Side-chain substitutions in a minibinder against a halobacterial OB-fold protein

A site made of β-strands and their adjoining loops poses a mixed chemical problem. Its nonpolar groups can be shielded from water, but polar and charged groups covered along with them need new partners to replace the water they lose. The target here is an OB-fold domain-containing protein from Halobacteria, and the binder has 88 residues.

Target sequence: MSRFPATRCANCGTVYGHRVSVCRECHADEMESHPISGRGTVYATTTIRVPSAKFEGDAPYEVCIVDVGTDEPVRVTARLTDREDPEPGDEVRFVERQNGTIYFEIHG

Starting binder sequence: GPSDVEWTDPERSDDLGLLTVEAKYNGKRYIFIVAIDSSGRSADSNVVEASPRISDDELEYLLDALFDFISDDYDEDEIPNVNITRLP

Folding the sequences together gives this model.
Amino acid sequence: MSRFPATRCANCGTVYGHRVSVCRECHADEMESHPISGRGTVYATTTIRVPSAKFEGDAPYEVCIVDVGTDEPVRVTARLTDREDPEPGDEVRFVERQNGTIYFEIHG
Amino acid sequence: GPSDVEWTDPERSDDLGLLTVEAKYNGKRYIFIVAIDSSGRSADSNVVEASPRISDDELEYLLDALFDFISDDYDEDEIPNVNITRLP
Repeated sequence: MSRFPATRCANCGTVYGHRVSVCRECHADEMESHPISGRGTVYATTTIRVPSAKFEGDAPYEVCIVDVGTDEPVRVTARLTDREDPEPGDEVRFVERQNGTIYFEIHG
Repeated sequence: GPSDVEWTDPERSDDLGLLTVEAKYNGKRYIFIVAIDSSGRSADSNVVEASPRISDDELEYLLDALFDFISDDYDEDEIPNVNITRLP
């Protein structure tokens, strides 16, 4: 039961899926840990064929845009741990953040 | 870019080598996922359309607008390749 490690602005309550040092809404610089449900839904998928240098050996690989959480989802860009072909609407769950990269797995 | 396209602030993921930008144009939403290299240049891009249709003219217009929208943040000596991924 992995919680997604979202970040929240301590001043205005805006939630971010990635780590940010300064709130983009109110410009406060106090961001706090805000774990949320790790359940998500695939909003969109794409195949990266010409990657950055960090991922040169991995291409082609799938990237998903995932809506994470249950009430007001936070949208993040992530990879899957599996080599399944994801589709919009697929249910996923958060696995880990490894070297800054967010990973999900398809439920099922 | 053009005032008739509404852009979100780009979400940059250096760890994925990607830039994600959403656009709203003519009541439709589009998501651009742009692969960038370590120099910050666009190497490839993908368009994810939230609506089932985009005309070739709309796509060309949005790609030109995208290029202008992100050009202030990046050196764009290369034209990115574009793949369209549509929602079902």

All structures here are models, and every effect on binding is a prediction drawn from them, not a measurement. Substitutions are always in the binder, and each variant is built on and compared with the current lead. The first lead is the starting design, which has no reliable placement on the target.

(1) A43L, in a binder loop, leaves predicted binding essentially unchanged. The longer leucine touches target Ser52, but a small polar side chain offers it little nonpolar surface, which may be why the contact brings no clear benefit. The starting design remains the lead.

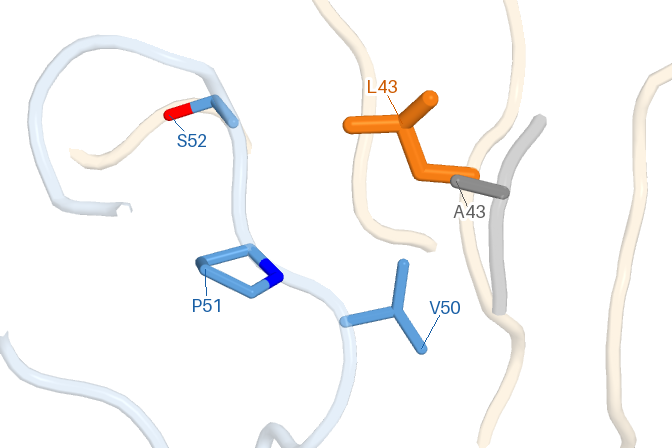
A43L near target Val50, Pro51 and Ser52, with the old side chain gray, the new one orange and target residues blue. Here and below, any dashes link polar atoms that lie close in one sampled model; the text counts only contacts that most of the models share.

(2) With L16M, also in a loop, predicted binding is improved. The leucine version has no dependable pose, whereas the methionine lies against target Thr77, Ala78, Arg79 and Thr101. Its flexible, unbranched chain plausibly adapts to the methyl and methylene groups of this patch better than a forked leucine does. This variant becomes the current lead.

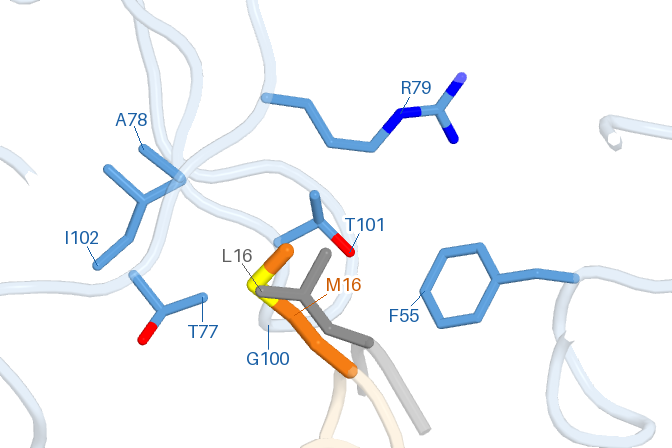
L16M with target Phe55, Thr77, Ala78, Arg79 and Thr101.

(3) V47A, in the binder's fourth strand, makes no appreciable difference to predicted binding. Valine and alanine both touch target Val50, so the two extra carbons seem to add little to this hydrophobic contact. The lead keeps its valine.

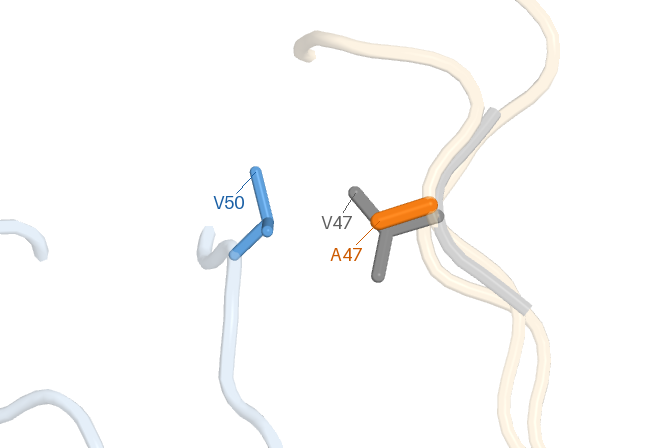
V47A beside target Val50.

(4) The loop substitution D37Y reduces predicted binding. The aspartate rests against target Ser52, and with tyrosine in its place the binder has no reliable pose. A large ring may be hard to accommodate so close to the target's loop. The aspartate stays.

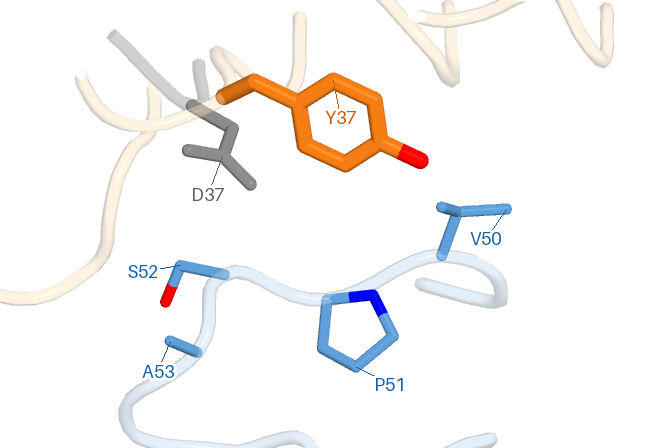
D37Y beside target Val50, Pro51, Ser52 and Ala53.

(5) E11W/I31Y/L87W introduces three aromatic residues, and predicted binding is reduced. In the lead, binder Glu11 in the first strand forms a salt bridge with target Arg24, Ile31 in the third strand lies on target Tyr43 and Ala44, and Leu87 in the terminal loop also meets that tyrosine. The variant cannot be placed with confidence. Lost charge pairing or crowding could be responsible, but no single substitution can be blamed, and none is kept.

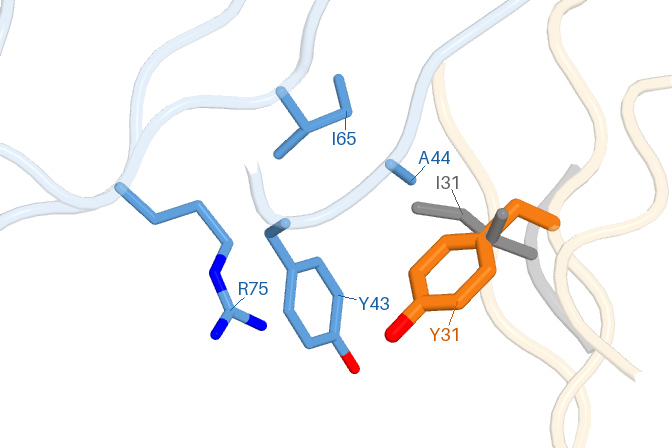
I31Y, with the variant laid onto the earlier design's pose, near target Tyr43, Ala44, Ile65 and Arg75.

(6) D15F, in a binder loop, lowers predicted binding. The aspartate residue makes a backbone hydrogen bond to target Lys54 and touches target Gly100, while the phenylalanine version has no settled pose. In this sequence context, the loop may depend on a small or negatively charged side chain. The lead is retained.

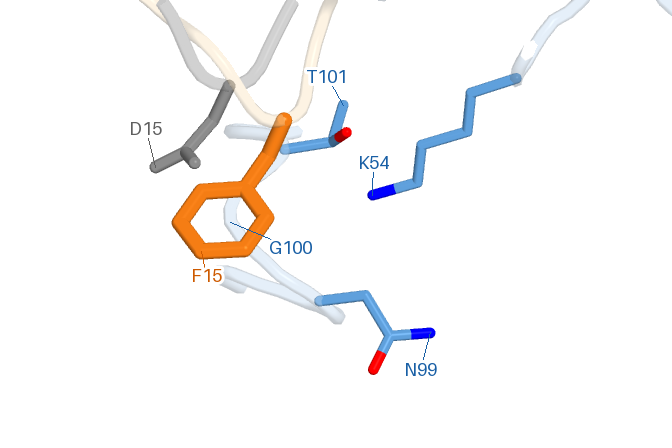
D15F among target Lys54, Asn99, Gly100 and Thr101.

(7) For T85I, in the fifth strand, predicted binding is improved. The threonine only grazes target Thr45, whereas isoleucine packs against target Ala44 and Thr46. It keeps the β-branching that suits a strand and adds nonpolar surface, which probably helps against these small residues. Elsewhere, binder Ser13 and Thr20 gain hydrogen bonds to target His18 and Thr77, respectively, while binder Glu22 loses target Tyr43, so the effect may not be purely local. T85I is carried forward.

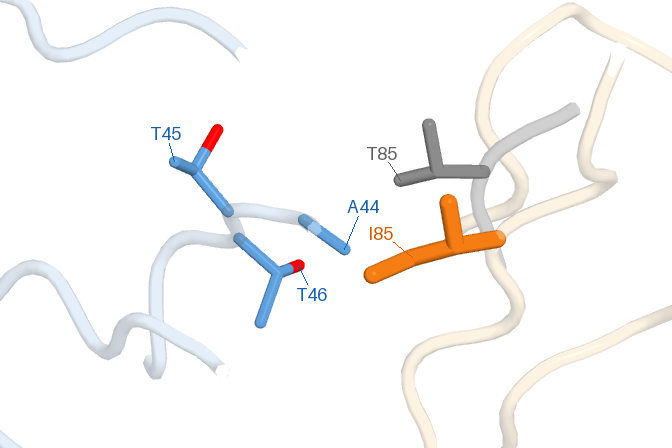
T85I against target Ala44, Thr45 and Thr46.

(8) I85F enlarges the same side chain and reduces predicted binding. The ring keeps contact with target Thr46 but not Ala44. Nearby, binder Asn81 and Asn83 lose their hydrogen bonds to the backbone of target Arg49 and Thr47, suggesting that the added bulk disturbs the fit of the two strands. Isoleucine is kept.

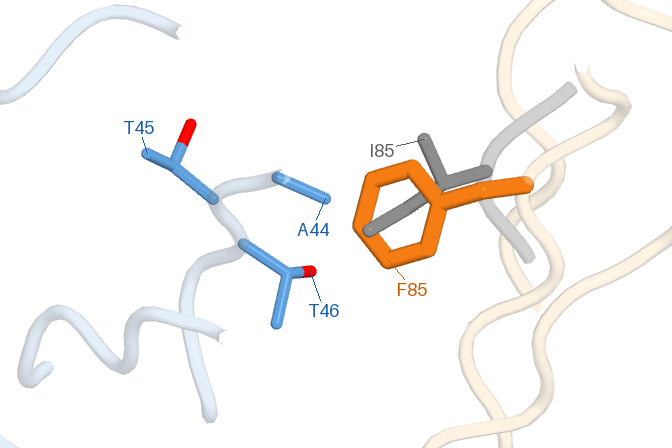
I85F against target Ala44, Thr45 and Thr46.

(9) Predicted binding is improved by A35V, in the third strand. Alanine reaches only target Pro51, but valine also meets target Ile48 and Ser52. The two added methyl groups appear to fill space beside a nonpolar part of the target, using a residue well suited to a strand. This variant takes over as the lead.

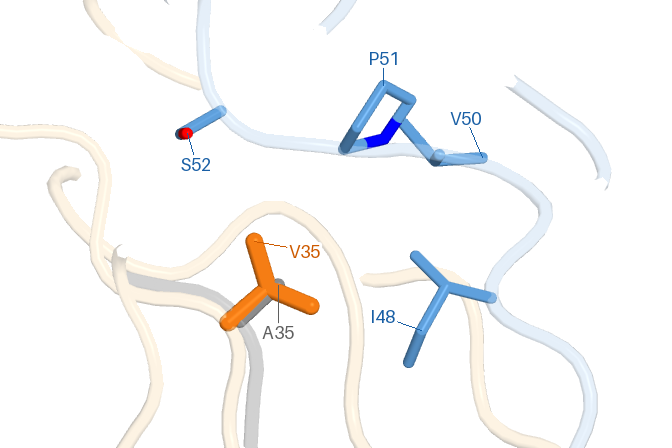
A35V with target Ile48, Val50, Pro51 and Ser52.

(10) S13D, in the first strand, improves predicted binding. In the current lead the serine only brushes target His18 and Thr77; aspartate lies against the histidine and hydrogen-bonds to the threonine. Binder Glu11 gives up those same two partners and forms a salt bridge with target Arg24, while binder Met16 and Leu18 gain packing. The short carboxylate seems to take over the nearer polar site, freeing the longer one for the arginine. S13D joins the lead.

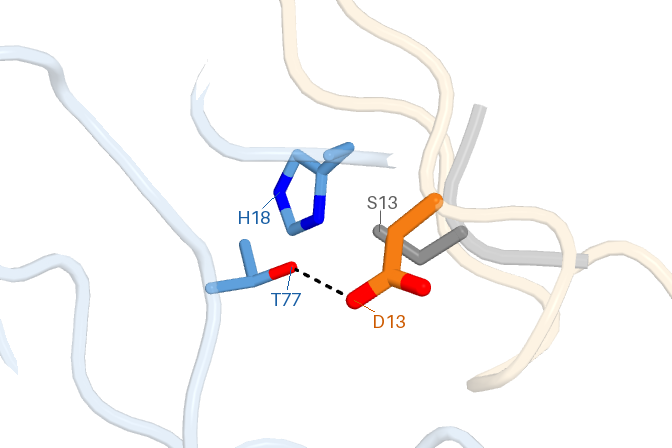
S13D between target His18 and Thr77.

(11) D15Y reduces predicted binding sharply. Like aspartate, the tyrosine residue keeps the backbone hydrogen bond to target Lys54 and the contact with Gly100, but it adds no new partner. Binder Asp13 meanwhile loses target His18 and Thr77, and binder Leu18 loses Thr77 too. In this context the ring appears to unsettle its neighbors without compensation, and the lead stands.

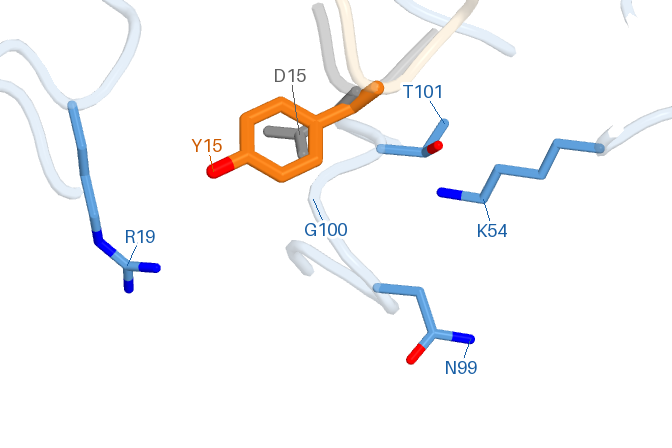
D15Y with target Arg19, Lys54, Asn99, Gly100 and Thr101.

(12) With D15Y/G17D/N83H, predicted binding is improved. Binder Tyr15 keeps the loop's contacts and now also lies against target His18, to which binder Asp13 hydrogen-bonds. In the second strand, aspartate replaces a glycine that had no steady partner and forms a hydrogen bond to target Ser52. In the fifth, histidine preserves the asparagine's hydrogen bond to target Thr46 and trades a bond to the Thr47 backbone for packing on Ile48.

Since D15Y alone is unfavorable, the gain depends on one or both accompanying substitutions, whose contributions cannot be separated. One possibility is that the new aspartate restores negative charge near the binder's loop and helps position the ring. All three are carried forward.

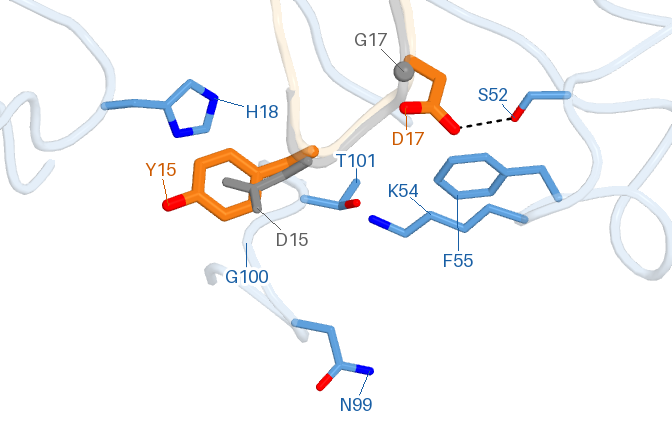
D15Y and G17D with target His18, Ser52, Lys54, Phe55 and Gly100.

(13) D37E preserves the charge, and predicted binding is reduced. Both acids touch target Ser52 and hydrogen-bond to the backbone of Ala53. Binder Asp17 gains a salt bridge with target Lys54, but binder Asp13 and Tyr15 lose target His18, and Met16 loses target Val63. The extra methylene may shift the binder, which, together with the D37Y result, suggests a need for a short side chain. Aspartate remains.

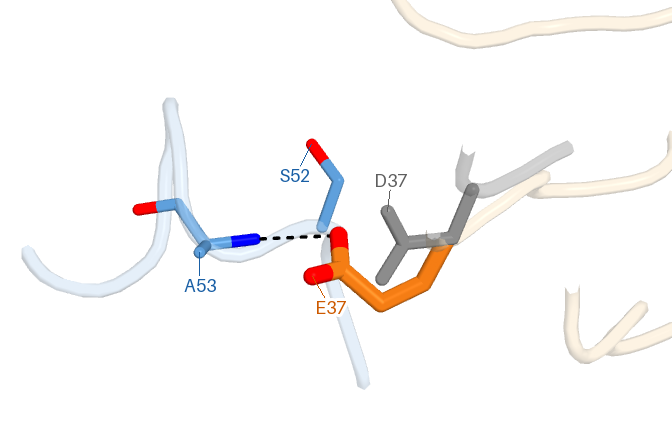
D37E beside target Ser52 and Ala53.

(14) Predicted binding is reduced when P80W is made in a binder loop. Proline skims target Val50 and Pro51, and the much larger tryptophan skims only Val50. Binder Asp17 again pairs with target Lys54, so the contacts do not explain the decline; losing proline's backbone rigidity might. The substitution is dropped.

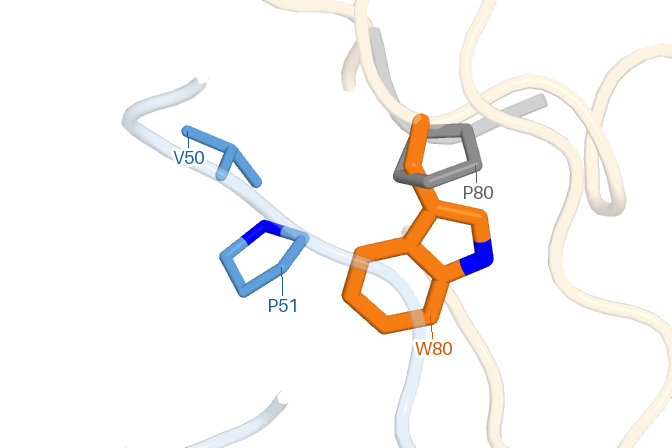
P80W near target Val50 and Pro51.

(15) L18W, in the second strand, brings a large reduction in predicted binding. Leucine packs against target Val63, whereas the indole meets target Phe55 and Thr77 instead. Despite some new contacts nearby, binder Met16 also loses Val63, and binder Tyr15 loses target His18 and its backbone bond to Lys54. Tryptophan is probably too large to sit here without displacing the adjacent loop. The lead keeps leucine.

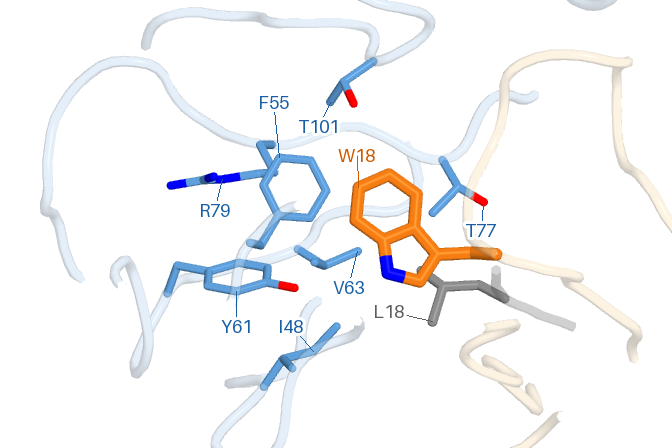
L18W among target Ile48, Phe55, Val63 and Thr77.

(16) I85A shortens the side chain, and predicted binding is reduced. Isoleucine now touches target Thr45 and Thr46 only lightly, and alanine's contacts are similarly faint. Binder Arg86 gains a backbone hydrogen bond with target Thr45, but binder Glu22 and Arg41 lose contact with target Tyr43 and Ala53, respectively. Isoleucine, which is retained, has outperformed threonine, phenylalanine and alanine, perhaps because its size sets a suitable spacing between the strands.

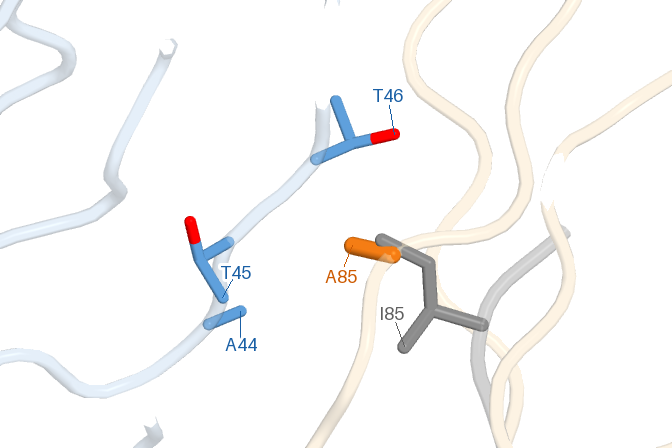
I85A against target Ala44, Thr45 and Thr46.

(17) The loop substitution R41M reduces predicted binding. Arginine lies along target Ala53 and forms a salt bridge with Glu56 in a target helix. Methionine is also long and flexible but makes no lasting contact, suggesting that the positive charge is what holds this side chain to the target. Arginine stays.

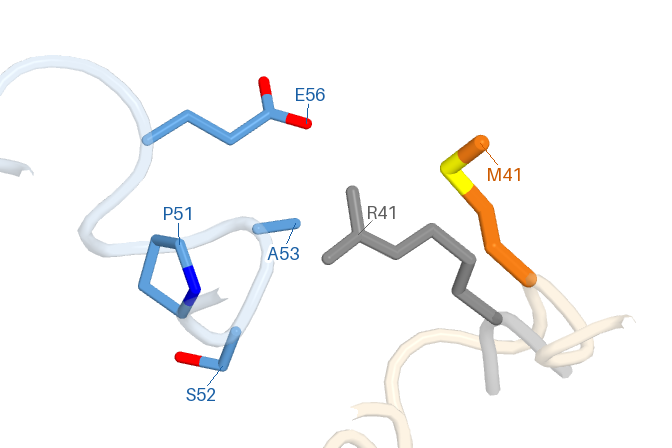
R41M with target Pro51, Ser52, Ala53 and Glu56.

(18) Under Y15Q, predicted binding is greatly reduced. The glutamine residue keeps the backbone bond to target Lys54 and the contact with Gly100, but not the ring's packing on His18. Binder Asp13, Met16 and Glu22 also lose interactions with target His18, Val63 and Tyr43, respectively. Tyrosine thus seems valuable once binder Asp17 and His83 are present, although aromatic residues here fared poorly without them. The lead is unaltered.

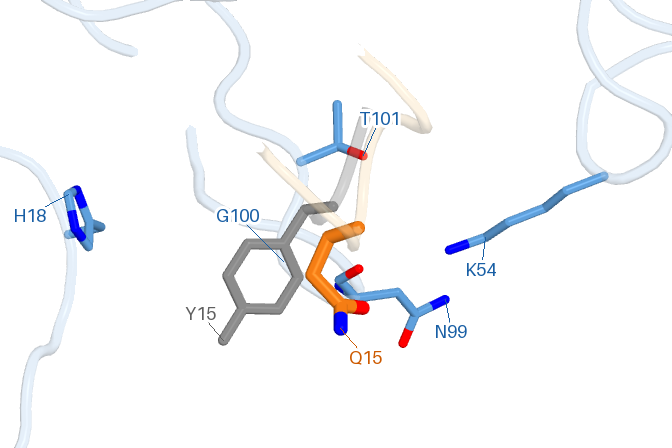
Y15Q with target His18, Lys54, Asn99, Gly100 and Thr101.

(19) E11F, in the first strand, reduces predicted binding. The glutamate's salt bridge with target Arg24 gives way to a ring contact with target His18, and binder Asp13 and Tyr15 both lose that histidine. Phenylalanine apparently sacrifices a charge pair only to compete with its neighbors, and it is not kept.

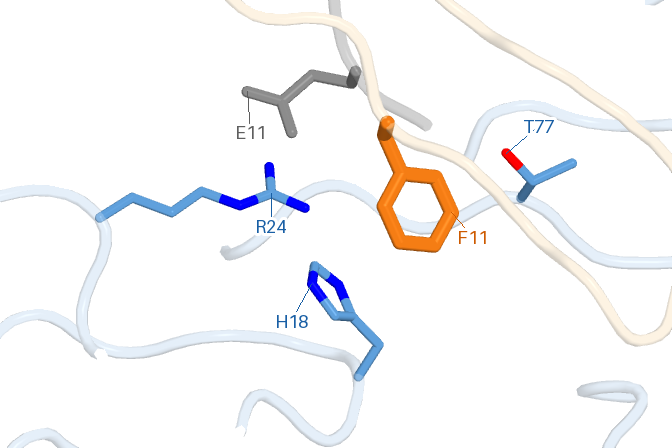
E11F with target His18, Arg24 and Thr77.

The best design overall is variant 12, which differs from the start by S13D/D15Y/L16M/G17D/A35V/N83H/T85I. Its predicted binding is greatly improved, and its interface is modeled with confidence.

Final binder sequence: GPSDVEWTDPERDDYMDLLTVEAKYNGKRYIFIVVIDSSGRSADSNVVEASPRISDDELEYLLDALFDFISDDYDEDEIPNVHIIRLP

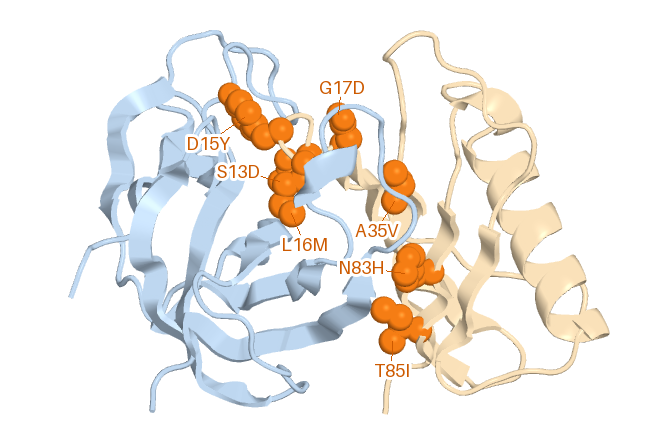
The whole final complex, with the target pale blue, the binder pale orange and the side chains that differ from the start as orange spheres.

The predictions favor a binder with medium-sized nonpolar side chains on the target's strands. Binder Met16 covers target Val63, Thr77 to Arg79 and Thr101, with Leu18 also on Val63, and binder Val35 meets target Ile48 and Pro51. Binder Ile31 and Ile33 lie on target Ile65, though neither was varied alone. Position 85 does best with isoleucine, even though its direct contact is slight.

Around this packing, the models favor matched polar groups: binder Glu11 for target Arg24, Arg41 for target Glu56, and short aspartates at positions 13 and 37 for target His18 and the Ala53 backbone. Binder Tyr15 on target His18 is favored only in the combination that includes Asp17, facing target Ser52, and His83, facing target Thr46 and Ile48. The predictions argue against removing either of those two salt bridges, lengthening position 37, replacing binder Pro80 with tryptophan, or placing large rings at positions 18 and 85.